The target is a bacterial DUF5615 domain-containing protein: MKFLIDAQLPRRFCDWLALAGHDALHTLDLPMGNRTTDAEIIEFADGQDRIVVTKDDDFVQSHLVHGQPRRLLLVATGNISNRELEILMNKNLLNITTALDTSHYVEVGREKLVCHG

The starting binder is a nanobody: EVQLVESGGGVVQPGGSLRLSCAASGFTFDISWMYWYRQAAGIERELIASITSKGITSYVDSVKGRFTISRDNSENTMYLQMNSLRAEDTGLYYCTALIISTSSSGIVSIELYWGQGTLVTVSS

Here is the predicted structure of the unmutated complex.
Amino acid sequence: MKFLIDAQLPRRFCDWLALAGHDALHTLDLPMGNRTTDAEIIEFADGQDRIVVTKDDDFVQSHLVHGQPRRLLLVATGNISNRELEILMNKNLLNITTALDTSHYVEVGREKLVCHG
Amino acid sequence: EVQLVESGGGVVQPGGSLRLSCAASGFTFDISWMYWYRQAAGIERELIASITSKGITSYVDSVKGRFTISRDNSENTMYLQMNSLRAEDTGLYYCTALIISTSSSGIVSIELYWGQGTLVTVSS
Repeated sequence: MKFLIDAQLPRRFCDWLALAGHDALHTLDLPMGNRTTDAEIIEFADGQDRIVVTKDDDFVQSHLVHGQPRRLLLVATGNISNRELEILMNKNLLNITTALDTSHYVEVGREKLVCHG
Repeated sequence: EVQLVESGGGVVQPGGSLRLSCAASGFTFDISWMYWYRQAAGIERELIASITSKGITSYVDSVKGRFTISRDNSENTMYLQMNSLRAEDTGLYYCTALIISTSSSGIVSIELYWGQGTLVTVSS
């Protein structure tokens, strides 16, 4: 699968996905870096058929109201360490990617995975 | 081969205007993201403006309201309209294009391709 990781998530998130055989880019690798706007993130992701991975509820509202980003993974864990996030993602990655095969909007929490639509 | 050729630079008085052009070839222009950078003497190049393939624009604060980035996909050309020019706008202006490539091994890279630049001099 192809992913675009929002700047609020660690760059190592891309490494976790790459080790599992996925294509992952981070918004900090774009020329505007952390100044890349939500609209630019959405255009980049949808133009390349990438799933936006974010902690930001504003992307959820845009997905629901405008259908953009077309594909979304919300990290709804609250404040956890990068180590806790790594453990969560590695433990659940197969379930997350299976859910993303059939759902355009998936939410990963600390204890559950929610598929929308 | 990716080629980016800037033109339109010159000498202008403070408060004046210039329009820079960037002619592009060797890649699919209408899906590419484009940027203007500038470099004053003794300073690192700075990003000043961006335009996405769909025409979404962004600017750094020092040029907002004075500079306008635009593109013409039918002519494979990007523009920078510079108004209300100041002495601190003096520098070499570079056109850039964002290229995303995937190697045969599946490694994804993001690279900027650069033109040679066009010189803008704002002198009183």

The site centres on a target helix carrying acidic E40 and E43 and aromatic F44. Nearby, a target loop offers P31, M32 and R35, and a strand offers D23 and L25. Numbering runs sequentially along each chain, with no antibody scheme. All structures and binding effects here are computed predictions, not experimental findings.

## Mutant 1: I100V

Problem: Binder I100, in CDR3, rests against target F44 and Q48. Is I100V predicted to hurt or help binding?

Solution: It helps greatly and enters the parent sequence, the best design so far. V100 meets target L25 and F44, while binder L98 gains target F44 and binder I110 gains target L30. Valine may let its neighbours settle more snugly than isoleucine does.

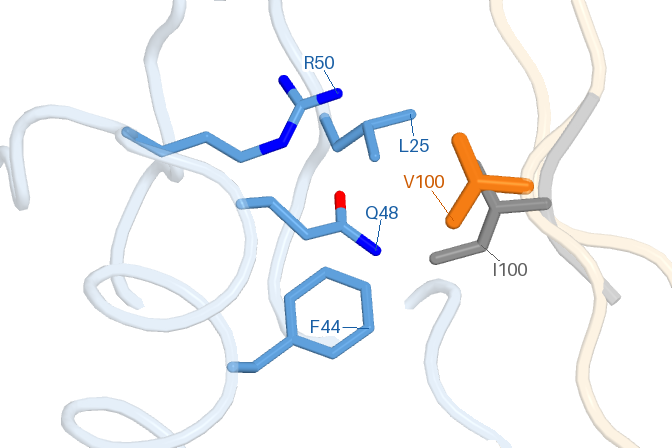
I100V near target L25, F44, Q48 and R50, with the old side chain gray, the new one orange and target residues blue. These views use one predicted model apiece and draw its polar contacts as dashes; some don't hold up in repeat predictions, and the text doesn't count them.

## Mutant 2: S58N

Problem: Binder S58, in CDR2, hydrogen-bonds to target E40. Is S58N an improvement over the parent sequence?

Solution: Yes, a predicted improvement, and it is kept. N58 still bonds to target E40, also bonds to the R35 backbone, and lies against M32 and E40. The longer amide probably helps by bridging the target's helix and loop.

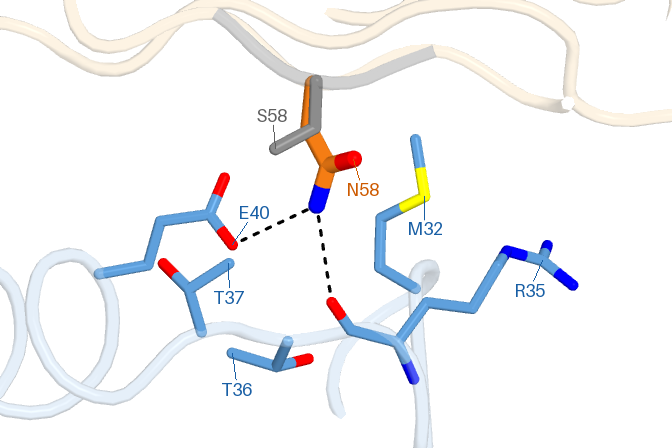
S58N with target M32, R35 and E40.

## Mutant 3: W33F

Problem: Binder W33, in CDR1, covers target E40, E43 and F44. Does W33F weaken the interaction?

Solution: Yes, the modelled interaction weakens, so tryptophan stays. F33 keeps target E43 and F44 but loses E40, suggesting that the smaller ring spans too little of the helix.

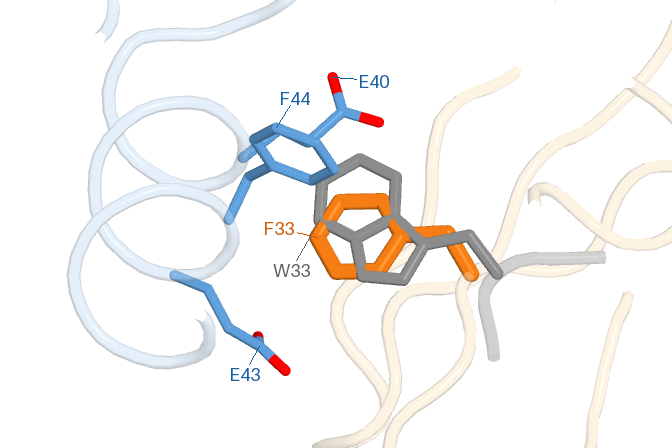
W33F with target E40, E43 and F44.

## Mutant 4: S53Q+K54F

Problem: In CDR2, binder S53 and K54 hydrogen-bond to target E43 through their backbones. The serine hydroxyl bonds to it too, and the lysine leans on it. How does S53Q+K54F alter the interaction?

Solution: The predicted interaction is diminished, and the pair is dropped. The backbone bonds survive and F54 touches target E43, but the side-chain bond goes, along with some CDR3 packing. Added bulk or the loss of a positive charge beside glutamate could be responsible, though neither mutation is tested alone.

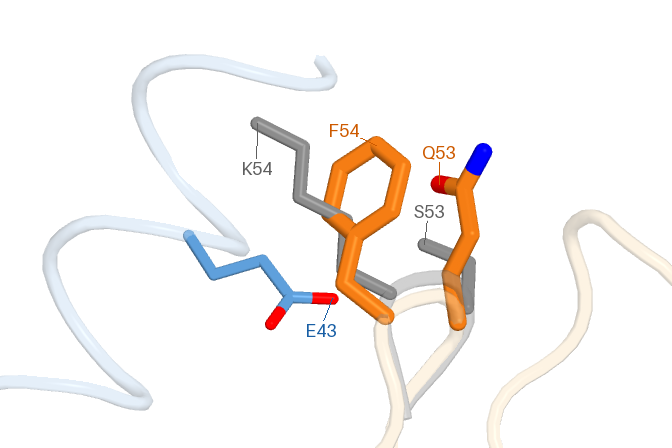
S53Q+K54F with target E43.

## Mutant 5: T52Y

Problem: Binder T52, in CDR2, touches and hydrogen-bonds to target E43. Is predicted binding up, down or flat after T52Y?

Solution: Far down, so threonine stays. The mutant cannot be placed reliably on the target, leaving its contacts unknown. The large ring plausibly lacks room.

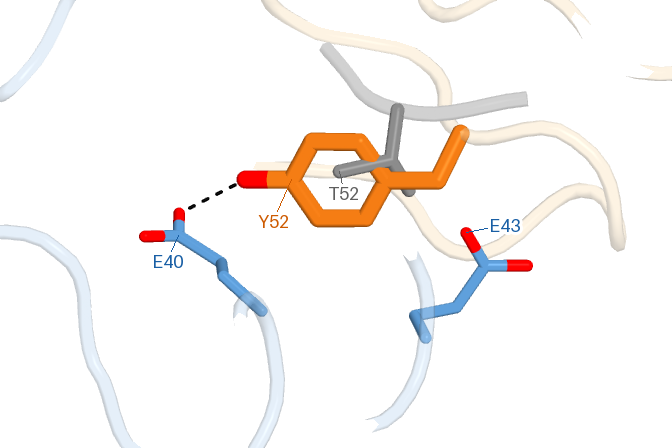
T52Y with target E40 and E43.

## Mutant 6: S53A+V108S

Problem: Binder S53 bonds to target E43, and binder V108, in CDR3, sits against target D23 and L25. Does S53A+V108S hurt or help?

Solution: It helps predicted binding, and both mutations join the parent sequence. A53 keeps only the backbone bond to target E43. S108 still touches target L25 and adds hydrogen bonds to D23 and R50. A hydroxyl probably suits these charged neighbours, although the gain cannot be assigned to either mutation alone.

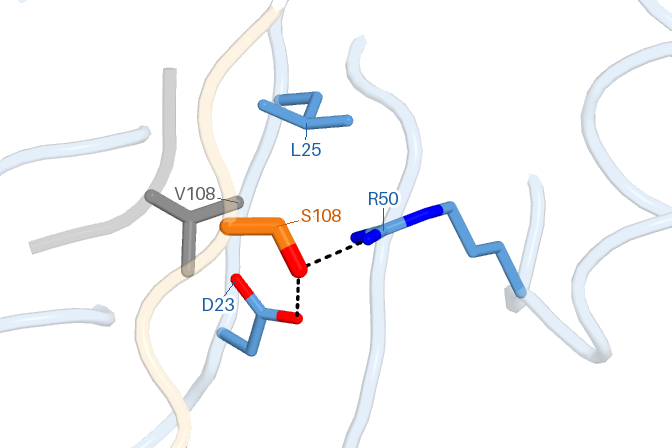
V108S with target D23, L25 and R50.

## Mutant 7: S50R

Problem: Binder S50, in CDR2, contacts target M32. Does S50R improve on the parent sequence?

Solution: No, it is a predicted step backward and is discarded. The arginine keeps target M32 and forms a salt bridge with E40, but binder L47, I56 and N58 lose packing against target P31, E40 and M32, respectively. Making room for it seems to cost more than the charge pair returns.

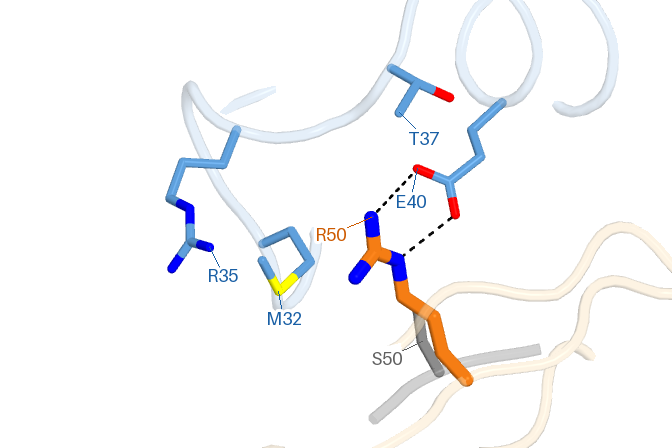
Binder S50R with target M32, R35, T37 and E40.

## Mutant 8: V100L+I110L

Problem: In CDR3, binder V100 now touches target F44 and Q48, and binder I110 touches target L25, D29 and L30. Does V100L+I110L weaken the interaction?

Solution: No, the computed interaction is essentially unaffected, and the parent sequence stands. L100 only grazes the target, while L110 trades target L30 for F44. One leucine may be making up for what the other gives away.

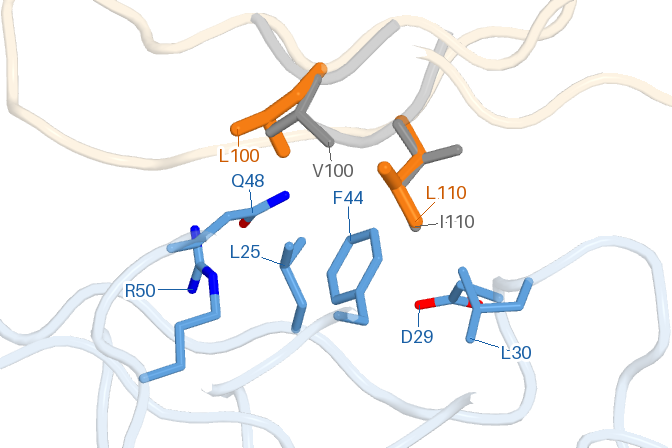
V100L+I110L with target L25, D29, L30, F44 and Q48.

## Mutant 9: T52R+S108V

Problem: Binder T52 nestles against target E40 and E43, bonding to the latter, and binder S108 bonds to target D23 and R50. How does T52R+S108V alter the interaction?

Solution: The predicted interaction is greatly diminished, and neither mutation is kept. No trustworthy arrangement of the complex emerges. Crowding at binder position 52 and removal of the hydroxyl at 108 are both possible causes.

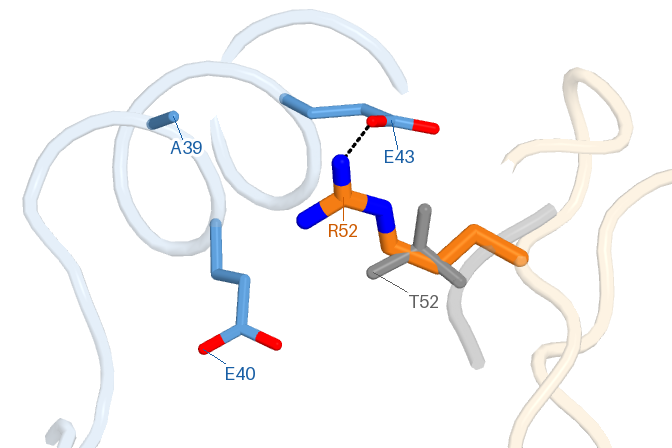
T52R with target A39, E40 and E43.

## Mutant 10: V100T

Problem: Binder V100 lies against target F44 and Q48. Is predicted binding up, down or flat after V100T?

Solution: Flat, and valine is retained. T100 touches and hydrogen-bonds to target Q48 but leaves F44. Threonine has nearly the shape of valine, and its new polar bond may offset the lost nonpolar contact.

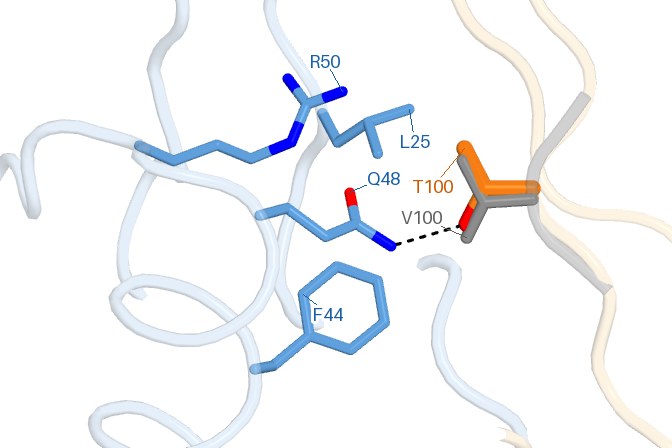
V100T with target L25, F44, Q48 and R50.

## Mutant 11: S108N

Problem: Binder S108 bonds to target D23 through both backbone and side chain, and also engages target R50 and L25. Does S108N hurt or help?

Solution: It hurts predicted binding, so serine stays. N108 touches target D23 and bonds to it by its side chain, but the backbone bond and the target R50 and L25 contacts vanish. Polarity alone appears insufficient, and serine's short reach probably matters.

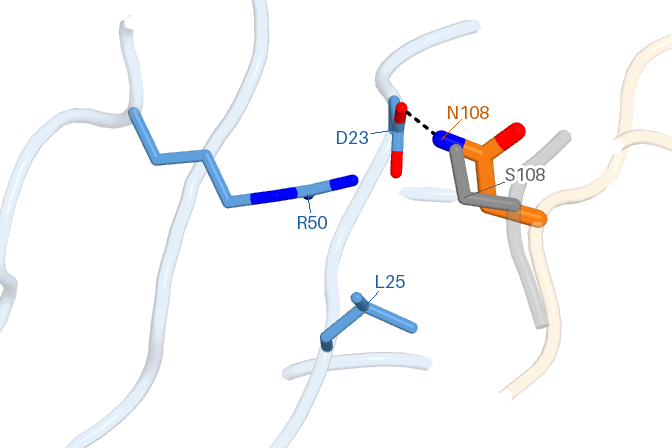
S108N with target D23, L25 and R50.

## Mutant 12: T52R

Problem: Binder T52 contacts acidic target E40 and E43. Is T52R alone an improvement over the parent sequence?

Solution: No, it is a large predicted step backward and is rejected. R52 touches both glutamates and forms a salt bridge with target E43. However, binder A53 loses its backbone bond to that residue, and binder L47 and S50 lose target P31 and M32. As suspected for tyrosine, bulk likely displaces CDR2, even when the charge is complementary.

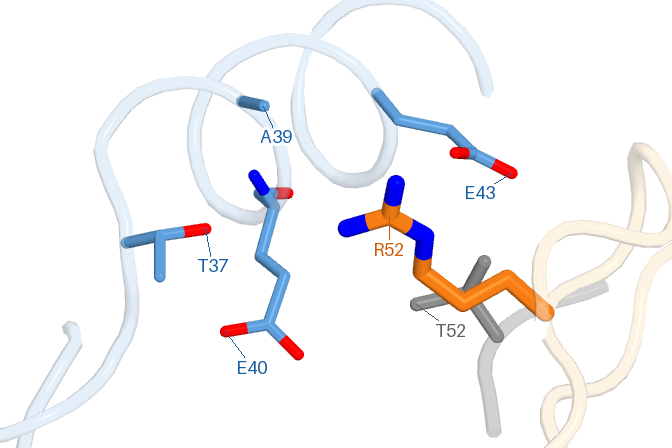
T52R with target T37, A39, E40 and E43.

## Mutant 13: N58M+L98V

Problem: Binder N58 links target M32, R35 and E40, while binder L98, in CDR3, touches target P31. Does N58M+L98V weaken the interaction?

Solution: Yes, the modelled interaction weakens, and the parent sequence is unchanged. V98 still reaches target P31, but M58 exchanges the asparagine's contacts for one with target T37. Binder Y59 also loses its backbone bond to target R35. The missing hydrogen bonds are a likely cause, though L98V may contribute.

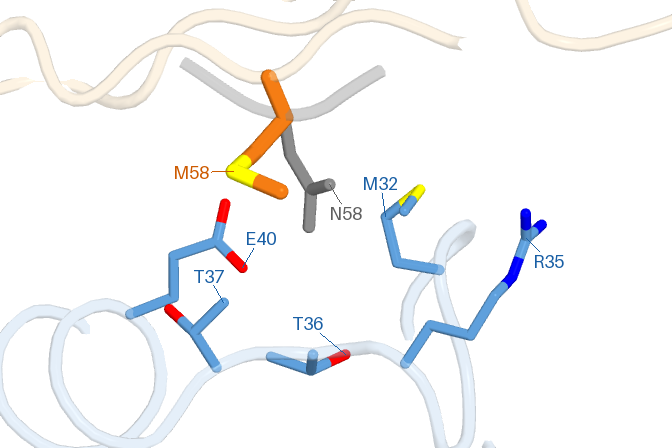
N58M with target M32, R35, T37 and E40.

## Mutant 14: I107L

Problem: Binder I107, in CDR3, only brushes target H22 and D23. How does I107L alter the interaction?

Solution: It leaves the predicted interaction about the same and is not adopted. L107 skims those residues and target A18. With so little contact, side-chain branching probably counts for little.

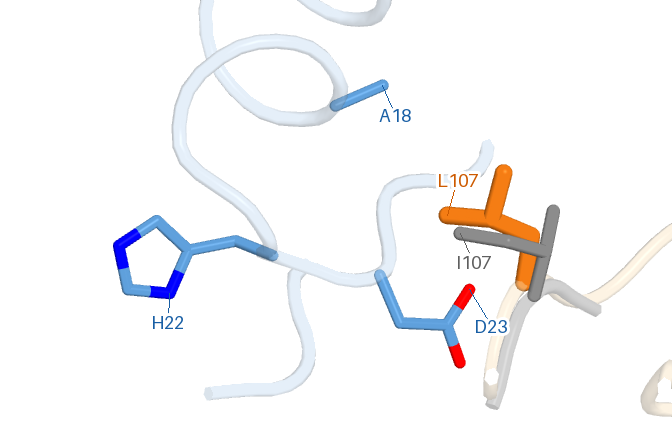
I107L with target A18, H22 and D23.

## Mutant 15: I107R

Problem: I107R puts a positive charge where the binder's isoleucine brushes target H22 and D23. Is predicted binding up, down or flat?

Solution: Flat, so isoleucine remains. R107 rests on target A18 and hydrogen-bonds to its backbone. At the edge of the site, such a bond may do little more than replace one with water.

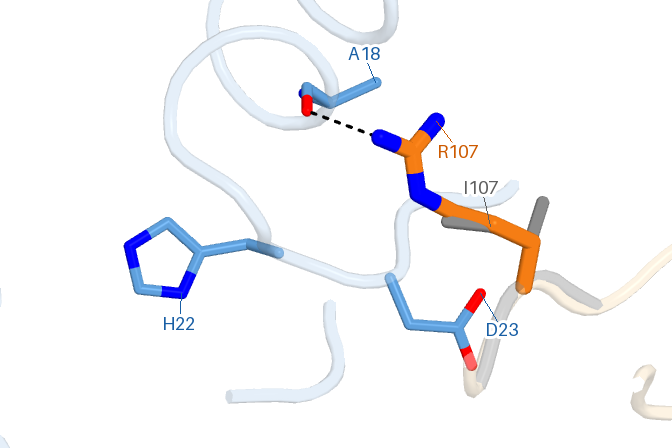
I107R with target A18, H22 and D23.

## The final design

The best design carries S53A+S58N+I100V+V108S: EVQLVESGGGVVQPGGSLRLSCAASGFTFDISWMYWYRQAAGIERELIASITAKGITNYVDSVKGRFTISRDNSENTMYLQMNSLRAEDTGLYYCTALIVSTSSSGISSIELYWGQGTLVTVSS

It is predicted to bind far better than the starting nanobody, and its interface is modelled with confidence.

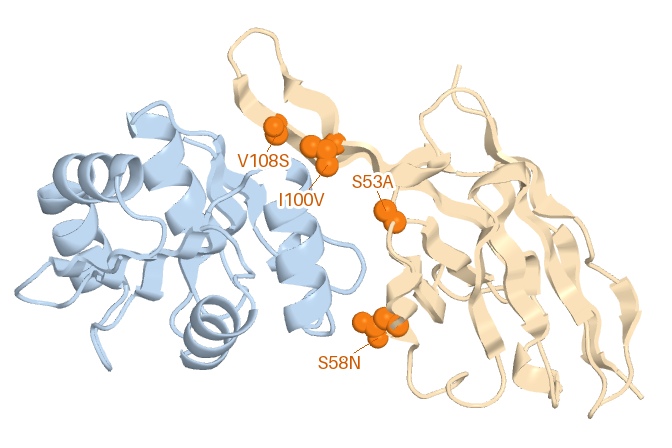
The final complex, with the target pale blue, the binder pale orange and the side chains that differ from the start as orange spheres.

Against the target helix, the predictions favor a broad tryptophan at binder position 33 and a compact threonine at 52, with the backbone at 53 and 54 bonding to target E43. They favor asparagine at binder 58, linking target E40 to the R35 backbone, and serine at binder 108, beside target D23 and R50.

Binder Y35, L47, L98 and L112 surround target P31. Near target F44 and Q48, binder 100 does best with valine or the similarly shaped threonine, and leucine is tolerated alongside I110L. Binder 107 accepts either leucine or arginine with little change.

The predictions argue against isoleucine at binder 100, tyrosine at 52 and arginine at 50 or 52. Although the target helix is acidic, they favor preserving close packing and backbone hydrogen bonds over adding a salt bridge that disturbs them.